An antibody Fv against the spider toxin ICK-18

The starting design was an antibody Fv, a pair of heavy-chain and light-chain variable domains, and the prediction could not place it on its target with any confidence. That target was toxin ICK-18 from Trittame loki. Every statement about structure or binding here comes from computation, with no experimental measurement behind it.

The target sequence, which may be one domain of the toxin: FGENEGSTIDHDQNNCKGPGSRCSNKNECCKPKDMETYTYYCGSRWDSSSGDFVRKCVICNRESSMC

The starting design: VH: EVQLVESGGGLVQPGGSLRLSCAASGFTFSFFWMNWVRQAPGKGLEWVGEIKDEDNGYTTHYAESVKGRFTISRDDSKNSLYLQMNSLKTEDTAVYYCARSPAFYGEFGADPRDFGPWGQGTTVTVSS VL: DIVMTQTPLSLSVTPGQPASISCKSSQSLRTSDGILMLNWVLQKPGQSPQRLIYEASNRVSGVPDRFSGSGSGTDFTLKISRVEAEDVGVYYCMQLRGGYTFGQGTKLEIK

Residues are numbered sequentially along each chain, without an antibody numbering scheme. Each step was made from the best design so far, called the parent sequence, and compared with it.

The first step changed heavy-chain arginine 113 to serine and light-chain aspartate 33 to arginine. The pair ranked lower, and the starting design remained the parent sequence. The substitutions took a positive charge out of CDR-H3 and reversed a negative one in CDR-L1, but neither design had a reliable pose, so there were no contacts to explain the result.

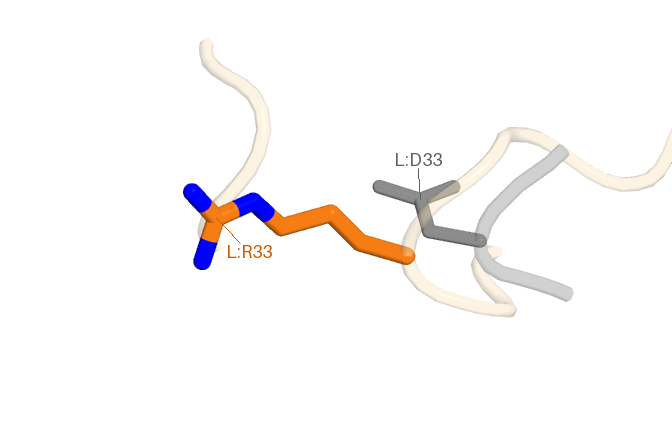
Light-chain aspartate 33 to arginine, with the old binder overlaid on the new pose and no target residue near enough to draw; close-ups show the old side chain in gray, the new one in orange and target residues in blue. The close-ups each come from a single predicted structure, whose polar contacts are dashed; some don't hold up in repeat predictions, and the text doesn't count them.

The second step changed heavy-chain glutamate 107 to tyrosine, in CDR-H3. Computed binding went up sharply, and this became the parent sequence. The Fv now had a defined pose, in which the tyrosine lay against the toxin's Glu3 and Pro19 and formed a backbone-to-backbone hydrogen bond with toxin Ile59. A glutamate here may have been repelled by Glu3 or been costly to bury, problems that a neutral side chain would avoid.

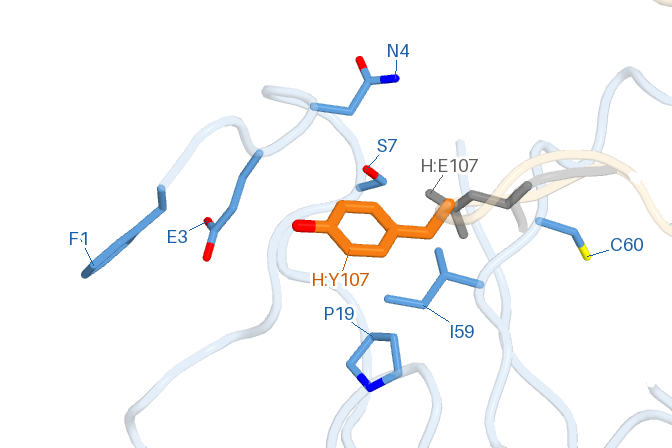
Heavy-chain glutamate 107 to tyrosine, with toxin residues including Glu3, Pro19 and Ile59.

Next came light-chain glycine 98 to threonine, in CDR-L3. Predicted affinity decreased, and the substitution was dropped. The glycine had only grazed toxin Ser65, whereas the threonine hydrogen-bonded to it through its backbone. Elsewhere, however, heavy-chain Tyr107 lost toxin Pro19 and Ile59, and heavy-chain Arg100 lost toxin Phe53. A branched side chain may have constrained the loop in a way that cost more than the new contacts returned.

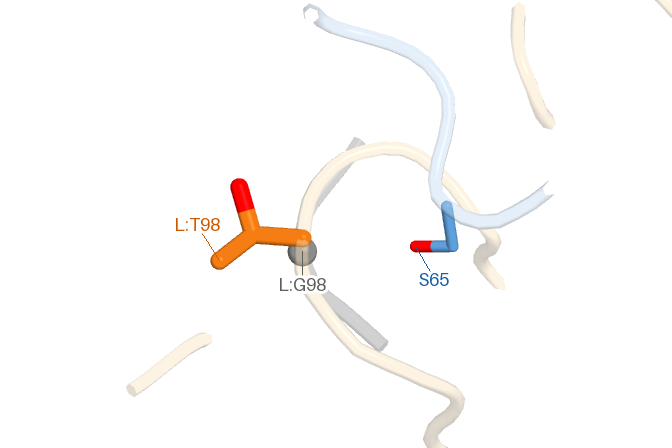
Light-chain glycine 98 to threonine, beside toxin Ser65.

The fourth step, heavy-chain arginine 113 to aspartate, came out behind in the prediction. The arginine had rested against toxin Trp46, while the aspartate lay against toxin Phe53, and heavy-chain Arg100 lost its own contact with that ring. Aromatic faces generally suit a positive guanidinium group better than a carboxylate, which may explain the preference. Arginine stayed.

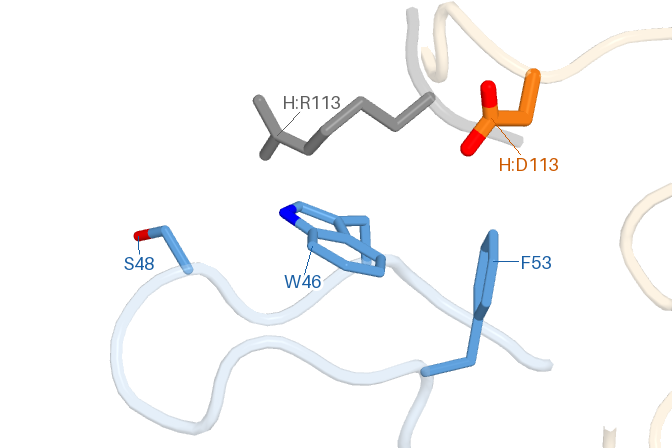
Heavy-chain arginine 113 to aspartate, with toxin Trp46, Ser48 and Phe53.

The fifth step changed light-chain tyrosine 100 to serine, in CDR-L3. The predicted effect was strongly negative, so the tyrosine was kept. It had packed against toxin Ser65 and Met66 and hydrogen-bonded to the Ser65 backbone. With serine, the Fv could no longer be placed reliably. Serine retained a hydroxyl but probably lacked the reach and surface to hold the toxin's C-terminal tail.

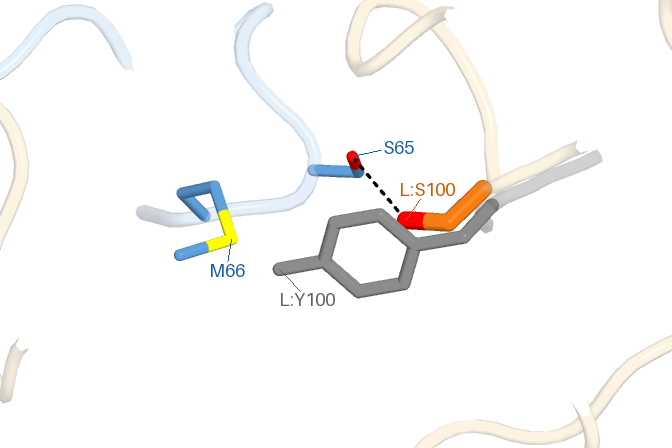
Light-chain tyrosine 100 to serine, with toxin Ser65 and Met66.

With heavy-chain phenylalanine 104 to valine, in CDR-H3, computed binding went down and the parent sequence stood. The phenylalanine had leaned on toxin Tyr41. Valine kept that contact, touched toxin Cys60 and made a backbone hydrogen bond to toxin Arg45. Yet heavy-chain Arg100 left toxin Phe53, and heavy-chain Asp111 lost its hydrogen bond to the backbone of toxin Trp46. These mixed gains and losses offered no clear explanation.

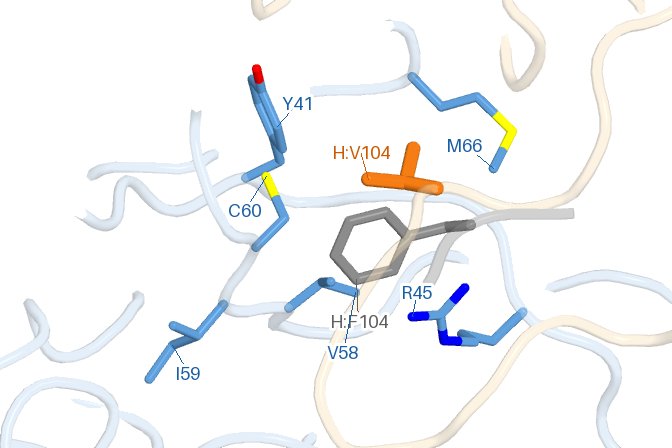
Heavy-chain phenylalanine 104 to valine, with toxin residues including Tyr41, Arg45 and Cys60.

The seventh step combined two heavy-chain substitutions, lysine 52 to arginine in CDR-H2 and phenylalanine 115 to lysine in CDR-H3. Predicted affinity increased, and both entered the parent sequence. Lys52 had hydrogen-bonded to the backbone of toxin Cys67, and arginine, with its broader array of donors, reached the backbones of both Ser65 and Cys67. Position 115 made no consistent toxin contact before or after.

The pose also shifted. Light-chain Asp33 settled against toxin Tyr38 and heavy-chain Phe31 gained a backbone hydrogen bond to toxin Arg55, while heavy-chain Phe104 and Tyr107 left toxin Tyr41 and Pro19, respectively. Arginine's extra bond was a plausible contributor, but neither substitution was tested alone, so the credit belonged to the pair.

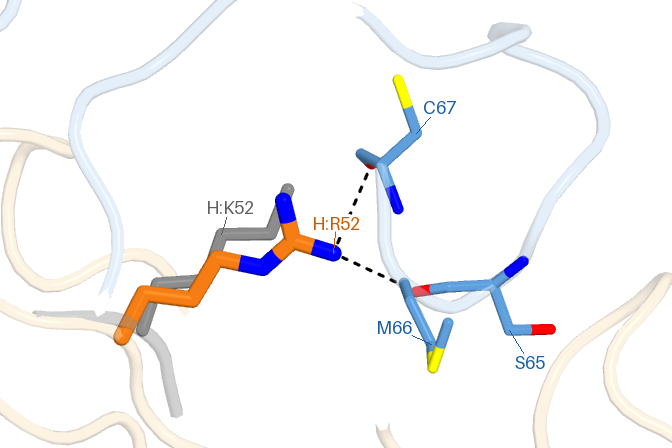
Heavy-chain lysine 52 to arginine, with toxin Ser65, Met66 and Cys67.

The eighth step changed heavy-chain glycine 106 to tryptophan, in CDR-H3. It ranked lower and was set aside. Where glycine had no lasting contact, the large indole packed against toxin Ser44, Arg45, Trp46 and Phe53. Meanwhile, heavy-chain Asp55 lost its packing against toxin Lys26, and light-chain Gly98 lost a backbone hydrogen bond to toxin Ser65. Making room for the ring may have loosened other parts of the interface.

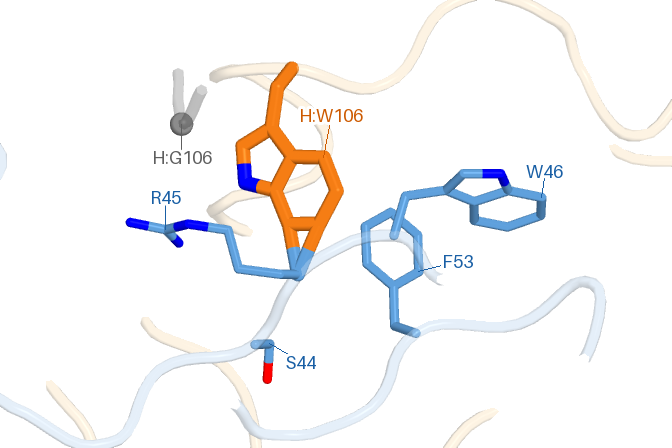
Heavy-chain glycine 106 to tryptophan, with the old binder overlaid on the new pose beside toxin Ser44, Arg45, Trp46 and Phe53.

Light-chain aspartate 33 to serine followed. It came out far behind in the prediction and was not kept. The aspartate had hydrogen-bonded to toxin Tyr38 and Asn61 while packing against Tyr38, and without it no dependable pose emerged. A carboxylate can accept hydrogen bonds on two oxygens, and the shorter serine probably could not bridge the same partners.

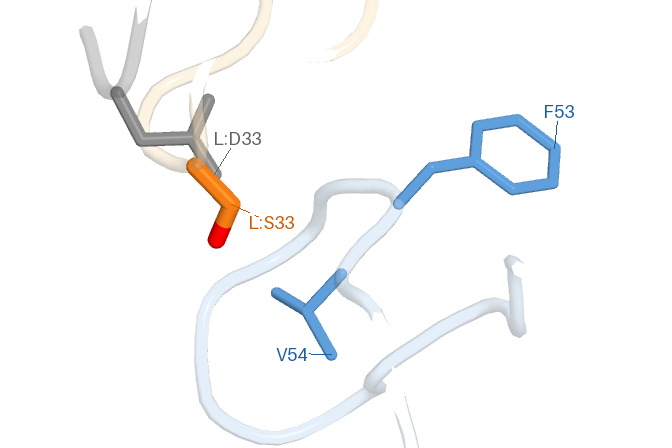
Light-chain aspartate 33 to serine, with the old binder overlaid on the new pose and toxin Phe53 and Val54 drawn.

The tenth step changed heavy-chain glycine 106 to phenylalanine. Computed binding was essentially unchanged, and glycine remained. Neither residue held a steady contact with the toxin. The neighbouring heavy-chain Tyr105 and Tyr107 picked up contacts with toxin Phe53, but to no net benefit.

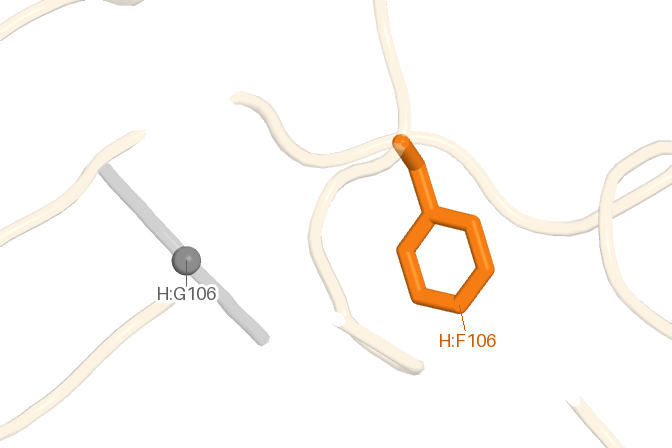
Heavy-chain glycine 106 to phenylalanine, with the old binder overlaid on the new pose and no toxin residue close enough to show.

The eleventh step changed heavy-chain phenylalanine 31 to tryptophan, in CDR-H1. It came out ahead in the prediction and was carried forward. The phenylalanine had packed against toxin Arg55 and made backbone hydrogen bonds to toxin Ser44 and Arg55. Tryptophan kept the Ser44 bond and spread across both Val54 and Arg55. The wider ring's packing may have outweighed the loss of two links to toxin Arg55, the backbone bond and a salt bridge from heavy-chain Asp55.

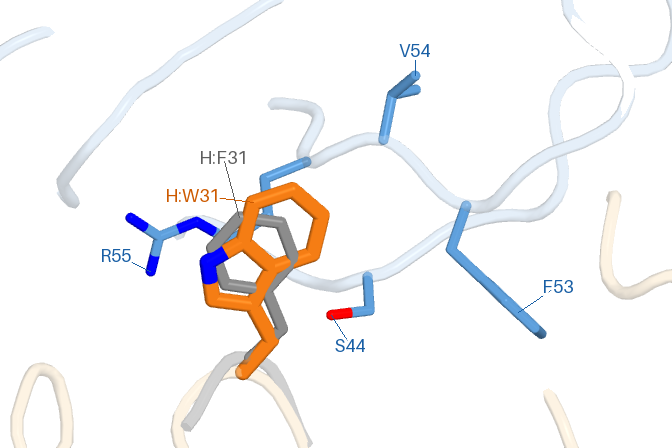
Heavy-chain phenylalanine 31 to tryptophan, with toxin Ser44, Phe53, Val54 and Arg55.

The twelfth step made two light-chain substitutions, serine 32 to arginine in CDR-L1 and arginine 97 to lysine in CDR-L3. The predicted effect was negative, and neither was retained. Position 97 kept its salt bridge to toxin Glu63. Arg32 added another and touched toxin Thr37, but gave up serine's hydrogen bond to toxin Asn61. Light-chain Thr31 and Asp33 also lost their packing against toxin Asn61 and Tyr38, respectively. The long arginine may have crowded this polar patch, though its effect could not be separated from the lysine's.

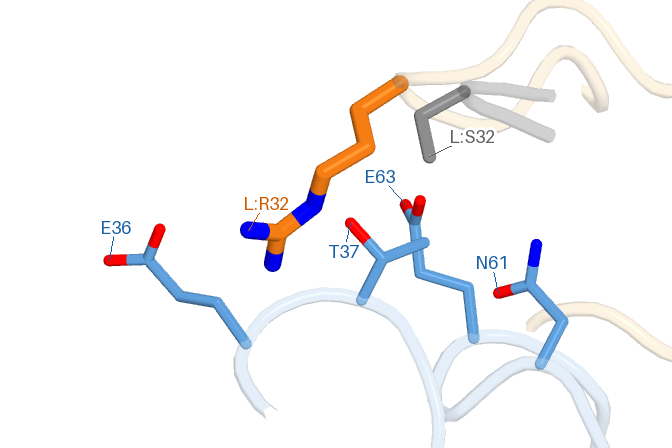
Light-chain serine 32 to arginine, with toxin Glu36, Thr37, Asn61 and Glu63.

On changing light-chain tyrosine 100 to asparagine, predicted affinity decreased, and tyrosine again stayed. Asparagine hydrogen-bonded to toxin Ser65 but did not reproduce the ring's packing there. The pose moved, and light-chain Ser32 and Gly98 lost their respective hydrogen bonds to toxin Asn61 and Ser65. Together with the serine result, this suggested that a polar group alone could not replace the tyrosine.

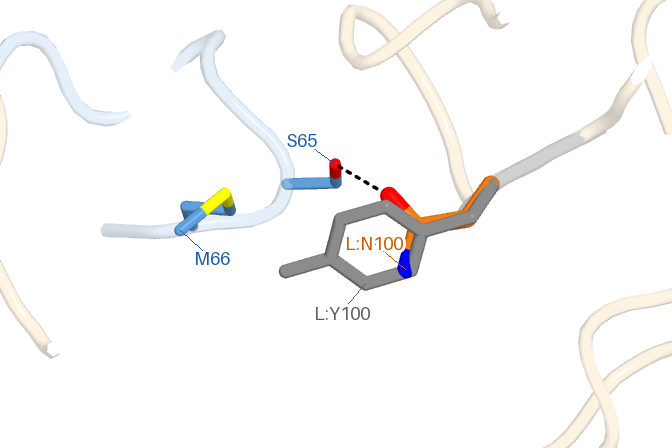
Light-chain tyrosine 100 to asparagine, with toxin Ser65 and Met66.

The fourteenth step, heavy-chain tyrosine 107 to leucine, ranked about level with the parent sequence, which was kept. By now the tyrosine lay against toxin Arg45 and Met66. Leucine made no persistent contact, although new packing elsewhere, such as heavy-chain Trp33 against toxin Cys67, may have compensated. The second step's gain may therefore have owed more to removing glutamate than to adding a ring, though the pose had changed in between.

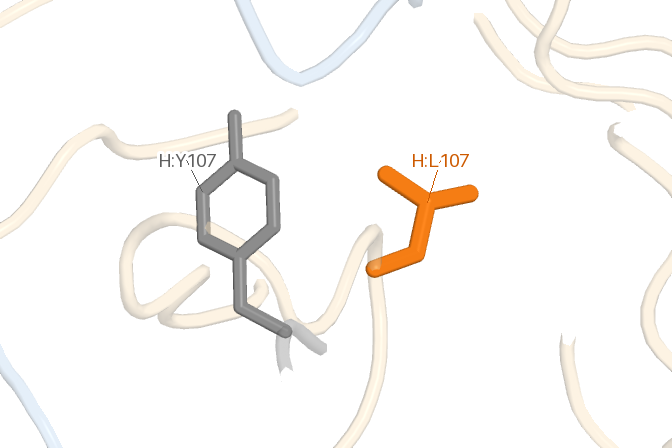
Heavy-chain tyrosine 107 to leucine, with the old binder overlaid on the new pose and no toxin residue within drawing range.

The fifteenth step paired heavy-chain arginine 113 to methionine with light-chain glycine 98 to leucine. Computed binding went down, and both were discarded. Methionine lost arginine's faint contact with toxin Trp46, and leucine merely brushed toxin Ser65, where glycine had made a backbone hydrogen bond. Light-chain Thr31 and Ser32 also lost contacts with toxin Asn61. Either substitution could have been responsible.

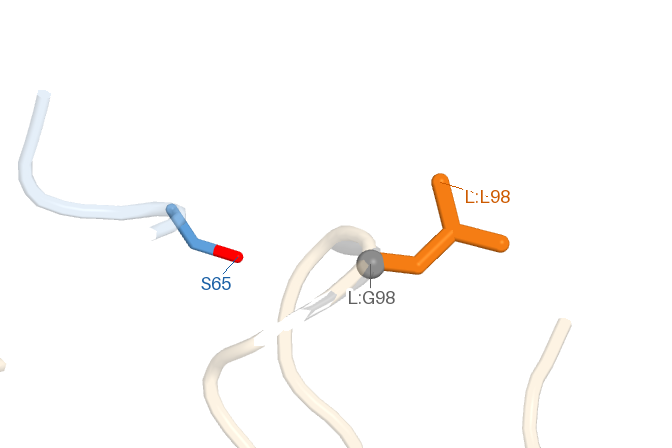
Light-chain glycine 98 to leucine, beside toxin Ser65.

The best design overall was the one from the eleventh step: VH: EVQLVESGGGLVQPGGSLRLSCAASGFTFSWFWMNWVRQAPGKGLEWVGEIRDEDNGYTTHYAESVKGRFTISRDDSKNSLYLQMNSLKTEDTAVYYCARSPAFYGYFGADPRDKGPWGQGTTVTVSS VL: DIVMTQTPLSLSVTPGQPASISCKSSQSLRTSDGILMLNWVLQKPGQSPQRLIYEASNRVSGVPDRFSGSGSGTDFTLKISRVEAEDVGVYYCMQLRGGYTFGQGTKLEIK

It carried four heavy-chain substitutions: phenylalanine 31 to tryptophan, lysine 52 to arginine, glutamate 107 to tyrosine and phenylalanine 115 to lysine. It ranked far higher than the start, and its interface was predicted with moderate confidence.

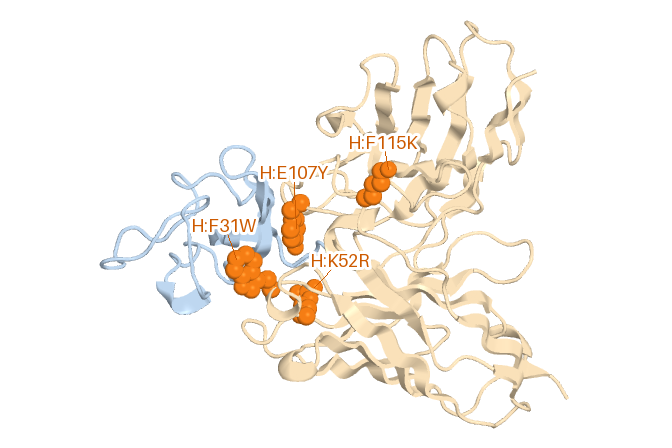
The whole final complex, with the toxin in pale blue, the Fv in pale orange and side chains that differ from the start as orange spheres.

The predictions favored a binder that held the toxin's C-terminal stretch, from Asn61 to Cys67, in a web of hydrogen bonds. The clearest requirements were a carboxylate at light-chain 33, bridging toxin Tyr38 and Asn61, and a tyrosine at light-chain 100, against toxin Ser65. Around them, light-chain Ser32 bonded to toxin Asn61, light-chain Arg97 paired with toxin Glu63, and glycine was preferred at light-chain 98. Heavy-chain Arg52, favored in combination with Lys115, bonded to the tail's backbone.

On the toxin's strands, the predictions favored a broad aromatic ring at heavy-chain 31, over Val54 and Arg55, and arginine over aspartate at heavy-chain 113, near toxin Trp46. Heavy-chain 107 suited an uncharged side chain, either tyrosine or leucine. The choices to avoid were acids at heavy-chain 107 and 113, valine at heavy-chain 104, tryptophan at heavy-chain 106, added bulk at light-chain 98, and smaller polar replacements at light-chain 33 and 100. New local contacts often came with losses elsewhere, so each substitution had to be judged across the whole interface.